Scientist: The target is the Hpt domain-containing protein from Succinimonas amylolytica: MITVQKLNYFGADVSSGLRRCSGMADFYLEMVTKVLDDTPRFDELEQAVKEGRLHEAFEIAHSLKGVYANLSLEPVLAPISRITEMLRREEPGDYDTLIQEIREKHAELCALARED

The starting binder is a nanobody, numbered sequentially along its chain: QVQLVESGGGLVQAGGSLRLSCAASGRTISLFLSGWFRQAPGKEREFVAAILGSGGSTYYADSVKGRFTISRDNAKNTVYLQMNSLKPEDTAVYYCAAITGFEGVGLLGEGYAYWGQGTQVTVSS

Co-folded model of the target and the binder:
Amino acid sequence: MITVQKLNYFGADVSSGLRRCSGMADFYLEMVTKVLDDTPRFDELEQAVKEGRLHEAFEIAHSLKGVYANLSLEPVLAPISRITEMLRREEPGDYDTLIQEIREKHAELCALARED
Amino acid sequence: QVQLVESGGGLVQAGGSLRLSCAASGRTISLFLSGWFRQAPGKEREFVAAILGSGGSTYYADSVKGRFTISRDNAKNTVYLQMNSLKPEDTAVYYCAAITGFEGVGLLGEGYAYWGQGTQVTVSS
């Protein structure tokens, strides 16, 4: 399960995330637990990029950025922020590398959640 | 568009009970989060209770734990706050609030997209 200690190890800014939740750690940890299921959202982002639907991809990435920023999940937020900015300009580019970075950092968080 | 309407407020003696209702109209409150806040005269609005749309997890401010219960009836698109063992310090206007999606905002206060008009609860000694 997700804990404050695991989130600190992961590199999350836990004090900022808790502050946004009025110090309610059980609520903050529950919200972080919910984003462990975000793989379908990453799939939507990837599909939109692959089909050249860059404005739609921007809206997906921007929504993800808001979620991960609110939870202060910096290691996942960083590549999300980078792809959001590329998509804001609708630039052609290597979006696949950034999407794989997002998936990798997210998978690290999921693996920590499974540890004893 | 979602409109939230609170009801069930009133005057009650200390130790008594009230049940507040928050009815949604326009669209289903199949929402990410629904909650109750309250504001006493001269004080800032404070969090009371919340319930998640999925899984039904509940959260309470320390001042109300064990006395208040939040619940929901999806068939009626209604969220309830059962308030037992009421104290004079529970006197406030109670607001229902909801978040449609988790995107982009903090969980208390400013993050809620929809708010009701409020219902007065007065607890006399």
């Amino acid at each position: 399960m997700i804990t404050v200690q695991k989130l600190n190890y992961f590199g999350a800014d836990v004090s900022s995330g808790l502050r946004r939740c009025s110090g309610m750690a059980d609520f903050y940890l529950e919200m972080v637990t919910k984003v462990l299921d975000d793989t379908p959202r990453f799939d939507e982002l990837e599909q939109a990029v692959k089909e050249g639907r860059l404005h739609e991809a921007f809206e997906i990435a921007h929504s993800l950025k808001g979620v991960y920023a609110n939870l202060s999940l910096e290691p996942v937020l960083a590549p999300i922020s980078r792809i959001t900015e590329m998509l804001r300009r609708e630039e052609p580019g290597d979006y696949d590398t950034l999407i794989q970075e997002i998936r990798e950092k997210h998978a690290e968080l999921c693996a920590l959640a499974r540890e004893d | 568009q979602v409109q939230l309407v609170e009801s069930g407020g009133g005057l009650v003696q200390a130790g008594g009970s009230l049940r507040l209702s928050c009815a949604a109209s326009g669209r289903t409150i199949s929402l990410f989060l629904s909650g109750w806040f309250r504001q006493a005269p001269g004080k800032e609005r404070e969090f009371v209770a919340a319930i998640l749309g999925s899984g039904g997890s509940t959260y309470y401010a320390d001042s109300v734990k064990g006395r208040f219960t939040i619940s929901r009836d999806n068939a009626k698109n209604t969220v309830y706050l059962q308030m037992n063992s009421l104290k004079p310090e529970d006197t406030a206007v109670y607001y229902c609030a909801a978040i449609t999606g988790f995107e982009g905002v903090g969980l208390l206060g400013e993050g809620y997209a929809y708010w009701g008009q409020g219902t007065q609860v007065t607890v006399s000694s």

All structures and binding effects here are computed predictions, not experimental measurements.

Suppose someone swaps in Y112F, in the binder's CDR3. The starting design has no reliable pose, so Tyr112's contacts are unknown. Would that be a predicted upgrade for binding?

Colleague: Yes, a predicted upgrade, and this variant becomes the parent, the design that further swaps build on. Phe112 has no lasting contact with the target, so the contacts don't explain why removing the hydroxyl helps.

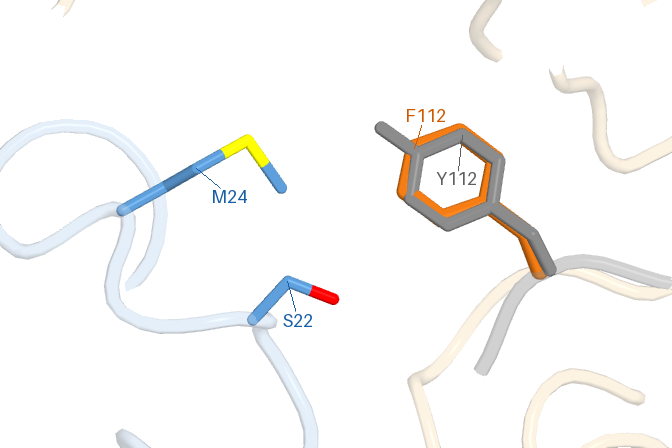
Y112F is shown near target Ser22 and Met24, with the old binder laid onto the new pose, the old side chain gray, the new one orange and target residues blue. Throughout, dashed lines are the polar contacts of just the one model drawn; the text follows the consensus of the predictions, so the two can differ.

Scientist: Binder Leu33 in CDR1 and Tyr59 in CDR2 both rest on target Phe27, and Tyr59 also touches and hydrogen-bonds to target Glu30. Tell me what L33H plus Y59Q does to modelled affinity.

Colleague: It lowers modelled affinity sharply, so the parent stays. No dependable pose remains. Both swaps put more polar groups beside an aromatic ring, which may spoil hydrophobic packing, but their effects can't be separated.

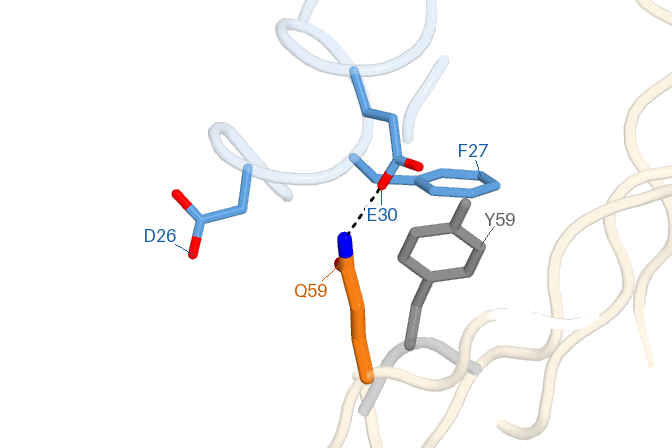
Y59Q is shown with target Asp26, Phe27 and Glu30.

Scientist: Phe102 in CDR3 lies against target Cys21, Phe27, Val67, Asn70 and Leu71, with a backbone hydrogen bond to Asn70. Does F102M sacrifice predicted binding strength?

Colleague: No, predicted strength improves, and the swap is kept. Met102 sits against target Met31, Lys34 and Val67. Binder Phe32 now reaches Lys34, binder Val105 meets Phe27, and the backbone of binder Glu103 bonds to Asn70. The flexible methionine seems to let the loop settle differently.

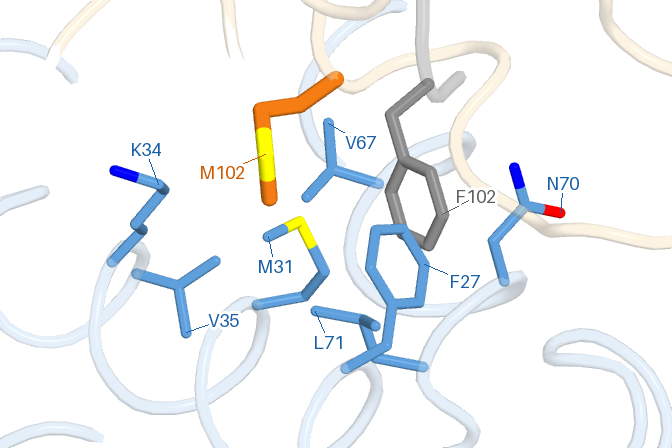
F102M is shown among target Phe27, Met31, Lys34, Val67 and Asn70.

Scientist: Suppose someone swaps in G109P, at a CDR3 glycine with no stable target contact. Would that be an upgrade in the predictions?

Colleague: Yes, binding is expected to improve, and Pro109 joins the parent. It makes no stable contact either. Proline restricts the backbone, so it may help hold the loop in a useful shape.

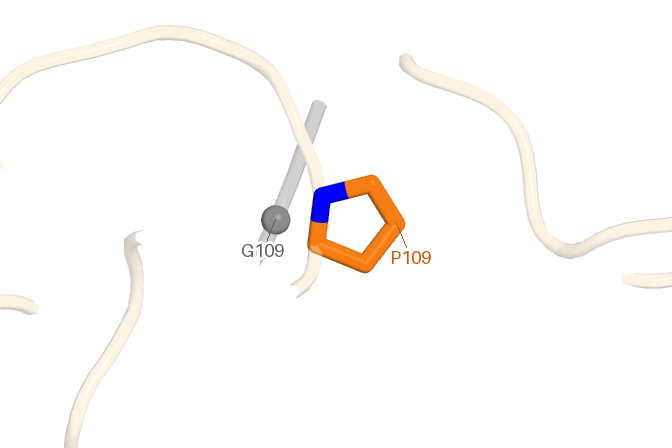
G109P is shown with no target residue near enough to draw.

Scientist: Binder Met102 now touches target Met31, Lys34, Val35 and Val67. Tell me what the reversal, M102F, does to computed affinity.

Colleague: Computed affinity falls a long way, so Met102 stays. The phenylalanine contacts target Phe27, Met31, Val67 and Leu71, but misses Lys34 and Val35. Both directions of the swap suggest that a slender, flexible chain fits these helices better than a rigid ring.

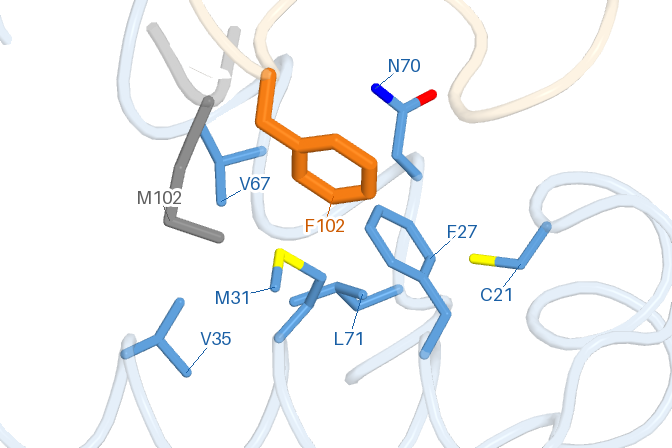
M102F is shown among target Phe27, Met31, Val35, Val67 and Leu71.

Scientist: Binder Leu33 leans on target Phe27. Does L33E sacrifice predicted strength?

Colleague: Yes, a great deal of predicted strength is lost, and the parent keeps leucine. The variant has no trustworthy pose. A carboxylate is probably a poor partner for that ring, especially with the target's acidic Asp26 and Glu30 on the same helix.

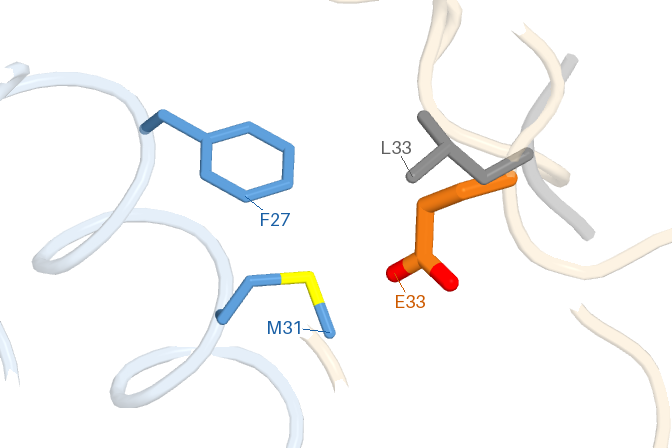
L33E is shown beside target Phe27 and Met31.

Scientist: Suppose someone combines Y59L and L107Y. Binder Tyr59 touches target Asp26 and Phe27. Leu107 in CDR3 nestles against target Cys21, Met24 and Phe27, while its backbone hydrogen-bonds to Ser22 and to the backbone of Arg20. Would that be a modelled upgrade?

Colleague: No, a large downgrade in modelled binding, and neither swap is kept. The binder can no longer be placed reliably. Tyrosine may be too bulky at 107, or leucine may cover too little at 59, but this pair can't tell us which.

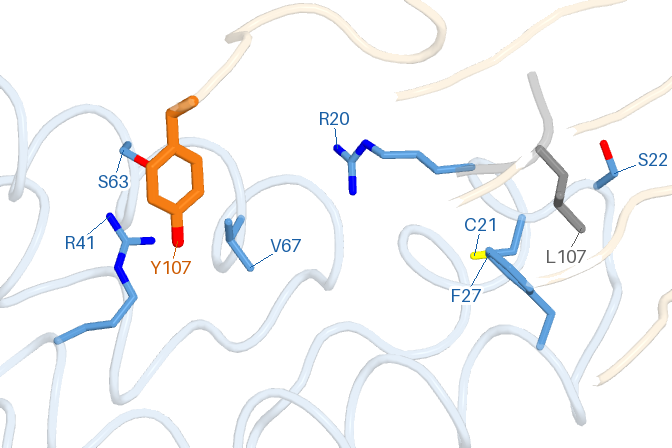
L107Y is shown with the variant laid onto the earlier design's pose, near target Arg20, Cys21, Ser22 and Phe27.

Scientist: In CDR3, Gly104 only grazes target Asn70, and Ala113 has no consistent target contact. Tell me what G104H with A113G does to expected affinity.

Colleague: The pair raises expected affinity, and both swaps carry forward. His104 still just brushes Asn70, Gly113 finds no regular partner, and binder Met102 loses its contact with target Val35. The contacts don't account for the gain, and neither swap can be credited alone.

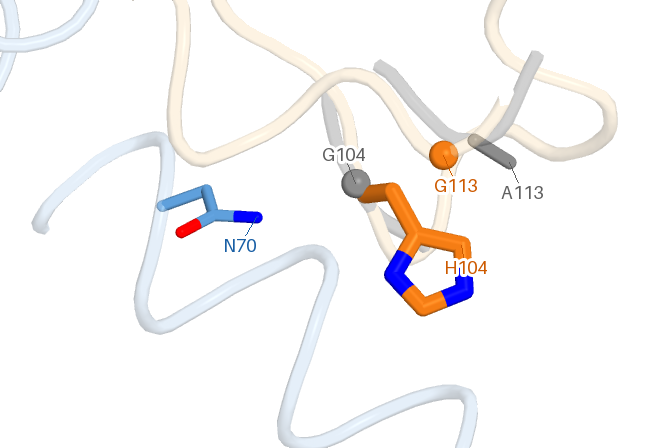
G104H and A113G are shown with target Asn70.

Scientist: Gly111 in CDR3 has no persistent contact with the target. Does G111S sacrifice computed binding strength?

Colleague: No, computed strength improves, and this becomes the parent. Ser111 makes only glancing contact with target Arg20. That is thin evidence for a direct effect, so replacing a flexible glycine may instead steady the loop.

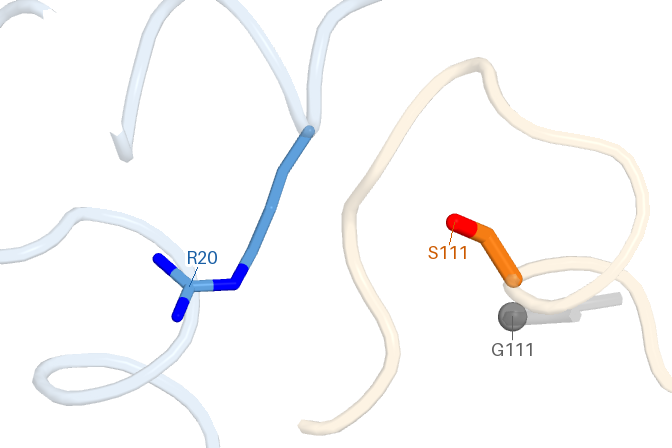
G111S is shown with target Arg20.

Scientist: Suppose someone swaps in L31I and S34V in CDR1, where neither Leu31 nor Ser34 holds a contact with the target. Would that be a predicted upgrade?

Colleague: No, more of a wash for predicted binding, so the parent is unchanged. Ile31 and Val34 don't engage the target either, which may be why the pair is tolerated.

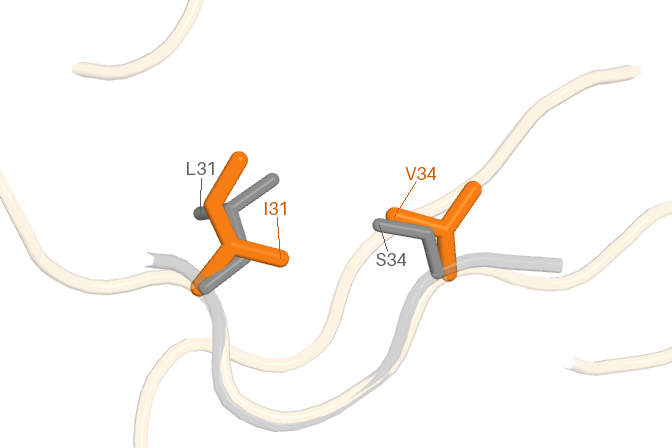
L31I and S34V are shown with no target residue close enough to include.

Scientist: Binder Leu107 lies against target Cys21, Met24 and Phe27, and bonds backbone to backbone with Arg20. Tell me what L107I does to modelled affinity.

Colleague: It lowers modelled affinity greatly, and Leu107 stays. Isoleucine keeps those contacts and adds target Ser22. Elsewhere, binder Phe32 gains target Lys34 and binder Tyr59 gains Met24, but binder Glu103, Val105 and Leu108 lose target Ser63, Leu71 and Ser22, respectively. Branching next to the backbone may shift the loop and unseat its neighbours, even though the side chain is similarly hydrophobic.

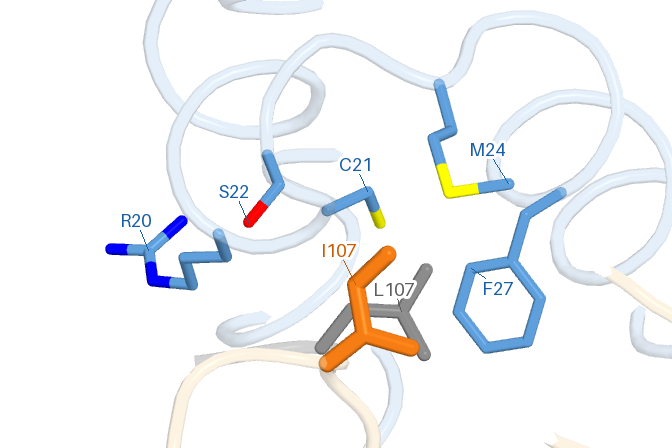
L107I is shown with target Arg20, Cys21, Ser22, Met24 and Phe27.

Scientist: Back at binder Leu33, which sits on target Phe27, does L33Q sacrifice expected strength?

Colleague: Yes, expected strength drops, and the swap is left out. Gln33 still reaches Phe27, but a polar amide probably suits the ring less well. The loss is smaller than with glutamate in an earlier parent, consistent with polarity being costly here and negative charge more so.

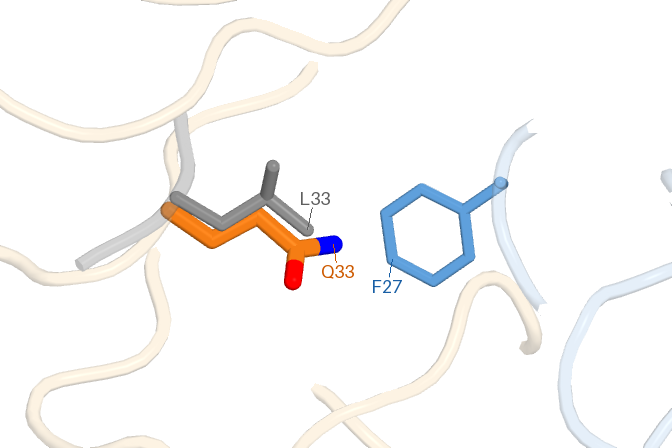
L33Q is shown beside target Phe27.

Scientist: Suppose someone swaps in Y59W, where the binder's tyrosine meets target Asp26 and Phe27. Would that be an upgrade for computed binding?

Colleague: No, computed binding is about the same, and Tyr59 remains. Tryptophan keeps both contacts and extends to target Glu30 and Met31, while binder Leu52 loses Met31. The larger ring may simply take over surface that a neighbour already covers.

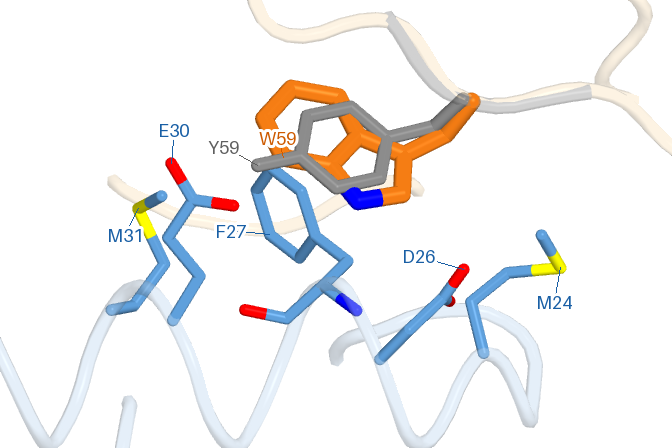
Y59W is shown with target Met24, Asp26, Phe27, Glu30 and Met31.

Scientist: Val105 in CDR3 tucks against target Phe27, Met31 and Leu71. Tell me what V105A does to predicted affinity.

Colleague: It lowers predicted affinity, so valine is retained. Ala105 keeps Phe27 and Met31 and gains a backbone hydrogen bond to target Asn70, but no longer reaches Leu71. Binder Glu103 loses its own bond to Asn70 and trades target Ser63 for Val67. Alanine likely leaves this hydrophobic patch underfilled.

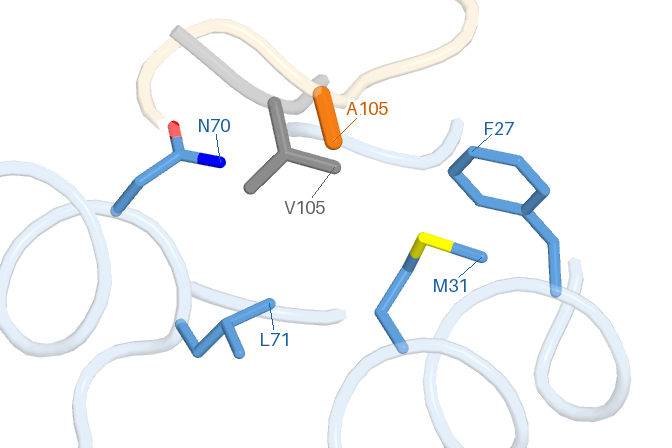
V105A is shown among target Phe27, Met31, Asn70 and Leu71.

Scientist: With binder Tyr59 still against target Asp26 and Phe27, does Y59N sacrifice modelled strength?

Colleague: Yes, modelled strength is sacrificed, and the parent stands. Asn59 touches Phe27 but loses Asp26. Since tryptophan is tolerated, this position appears to favor a broad aromatic surface that a short amide can't supply.

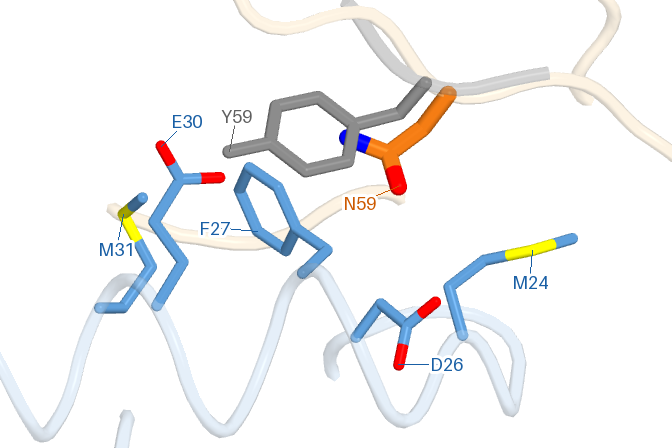
Y59N is shown with target Met24, Asp26, Phe27, Glu30 and Met31.

Scientist: Suppose someone swaps in M102D, where the binder's methionine lies along target Met31, Lys34 and Val67. Would that be a predicted upgrade?

Colleague: No, a severe downgrade in predicted binding, so Met102 stays. Asp102 only skims Val67, and binder Val105 loses target Leu71 while gaining a backbone bond to Asn70. No salt bridge to Lys34 appears. Aspartate is probably too short for this largely nonpolar site and too costly to strip of water.

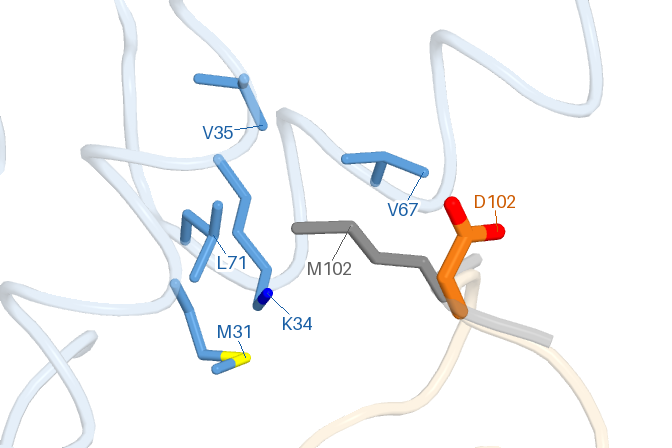
M102D is shown among target Met31, Lys34, Val35, Val67 and Leu71.

Scientist: Which design comes out best overall?

Colleague: The one carrying Y112F, F102M, G109P, G104H, A113G and G111S. It is predicted to bind far better than the start, with a confidently modelled interface. Its sequence is: QVQLVESGGGLVQAGGSLRLSCAASGRTISLFLSGWFRQAPGKEREFVAAILGSGGSTYYADSVKGRFTISRDNAKNTVYLQMNSLKPEDTAVYYCAAITGMEHVGLLPESFGYWGQGTQVTVSS

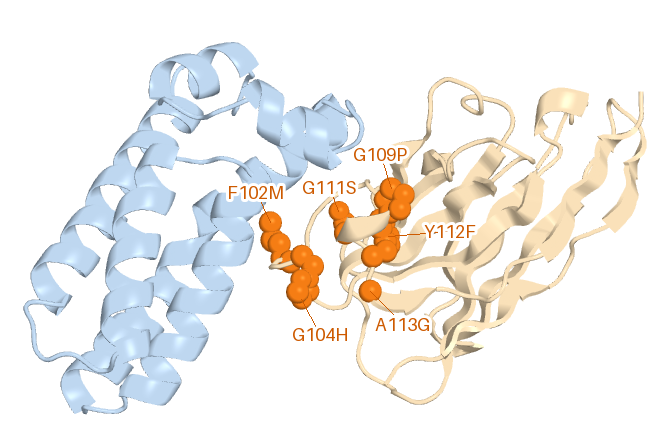
The whole final complex is shown with the target pale blue, the binder pale orange and side chains that differ from the start as orange spheres.

Scientist: So what does this target want from a binder?

Colleague: The predictions favor well-fitted hydrophobic cover around target Phe27 and Met31, much of it from CDR3. That means a flexible methionine at binder position 102 against target Met31, Lys34 and Val67, a valine at 105 large enough to reach target Leu71, and a leucine at 107 against target Cys21, Met24 and Phe27. Backbone hydrogen bonds tie binder Glu103 to target Asn70 and binder Leu107 to target Arg20.

Outside that loop, they favor a nonpolar leucine at binder position 33 and an aromatic ring at 59, both on target Phe27. Binder Phe32 and Leu52 also cover target Met31, framework Phe47 meets target Met24, and binder Leu108 meets target Arg20 and Ser22, though no swap tests these. Pro109, Ser111 and Phe112 in CDR3, and His104 paired with Gly113, are favored despite little direct contact, perhaps through loop shape.

The predictions argue against negative charge at binder positions 33 and 102, polar amides at 33 and 59, phenylalanine at 102, shrinking 105, and even the small change to isoleucine at 107.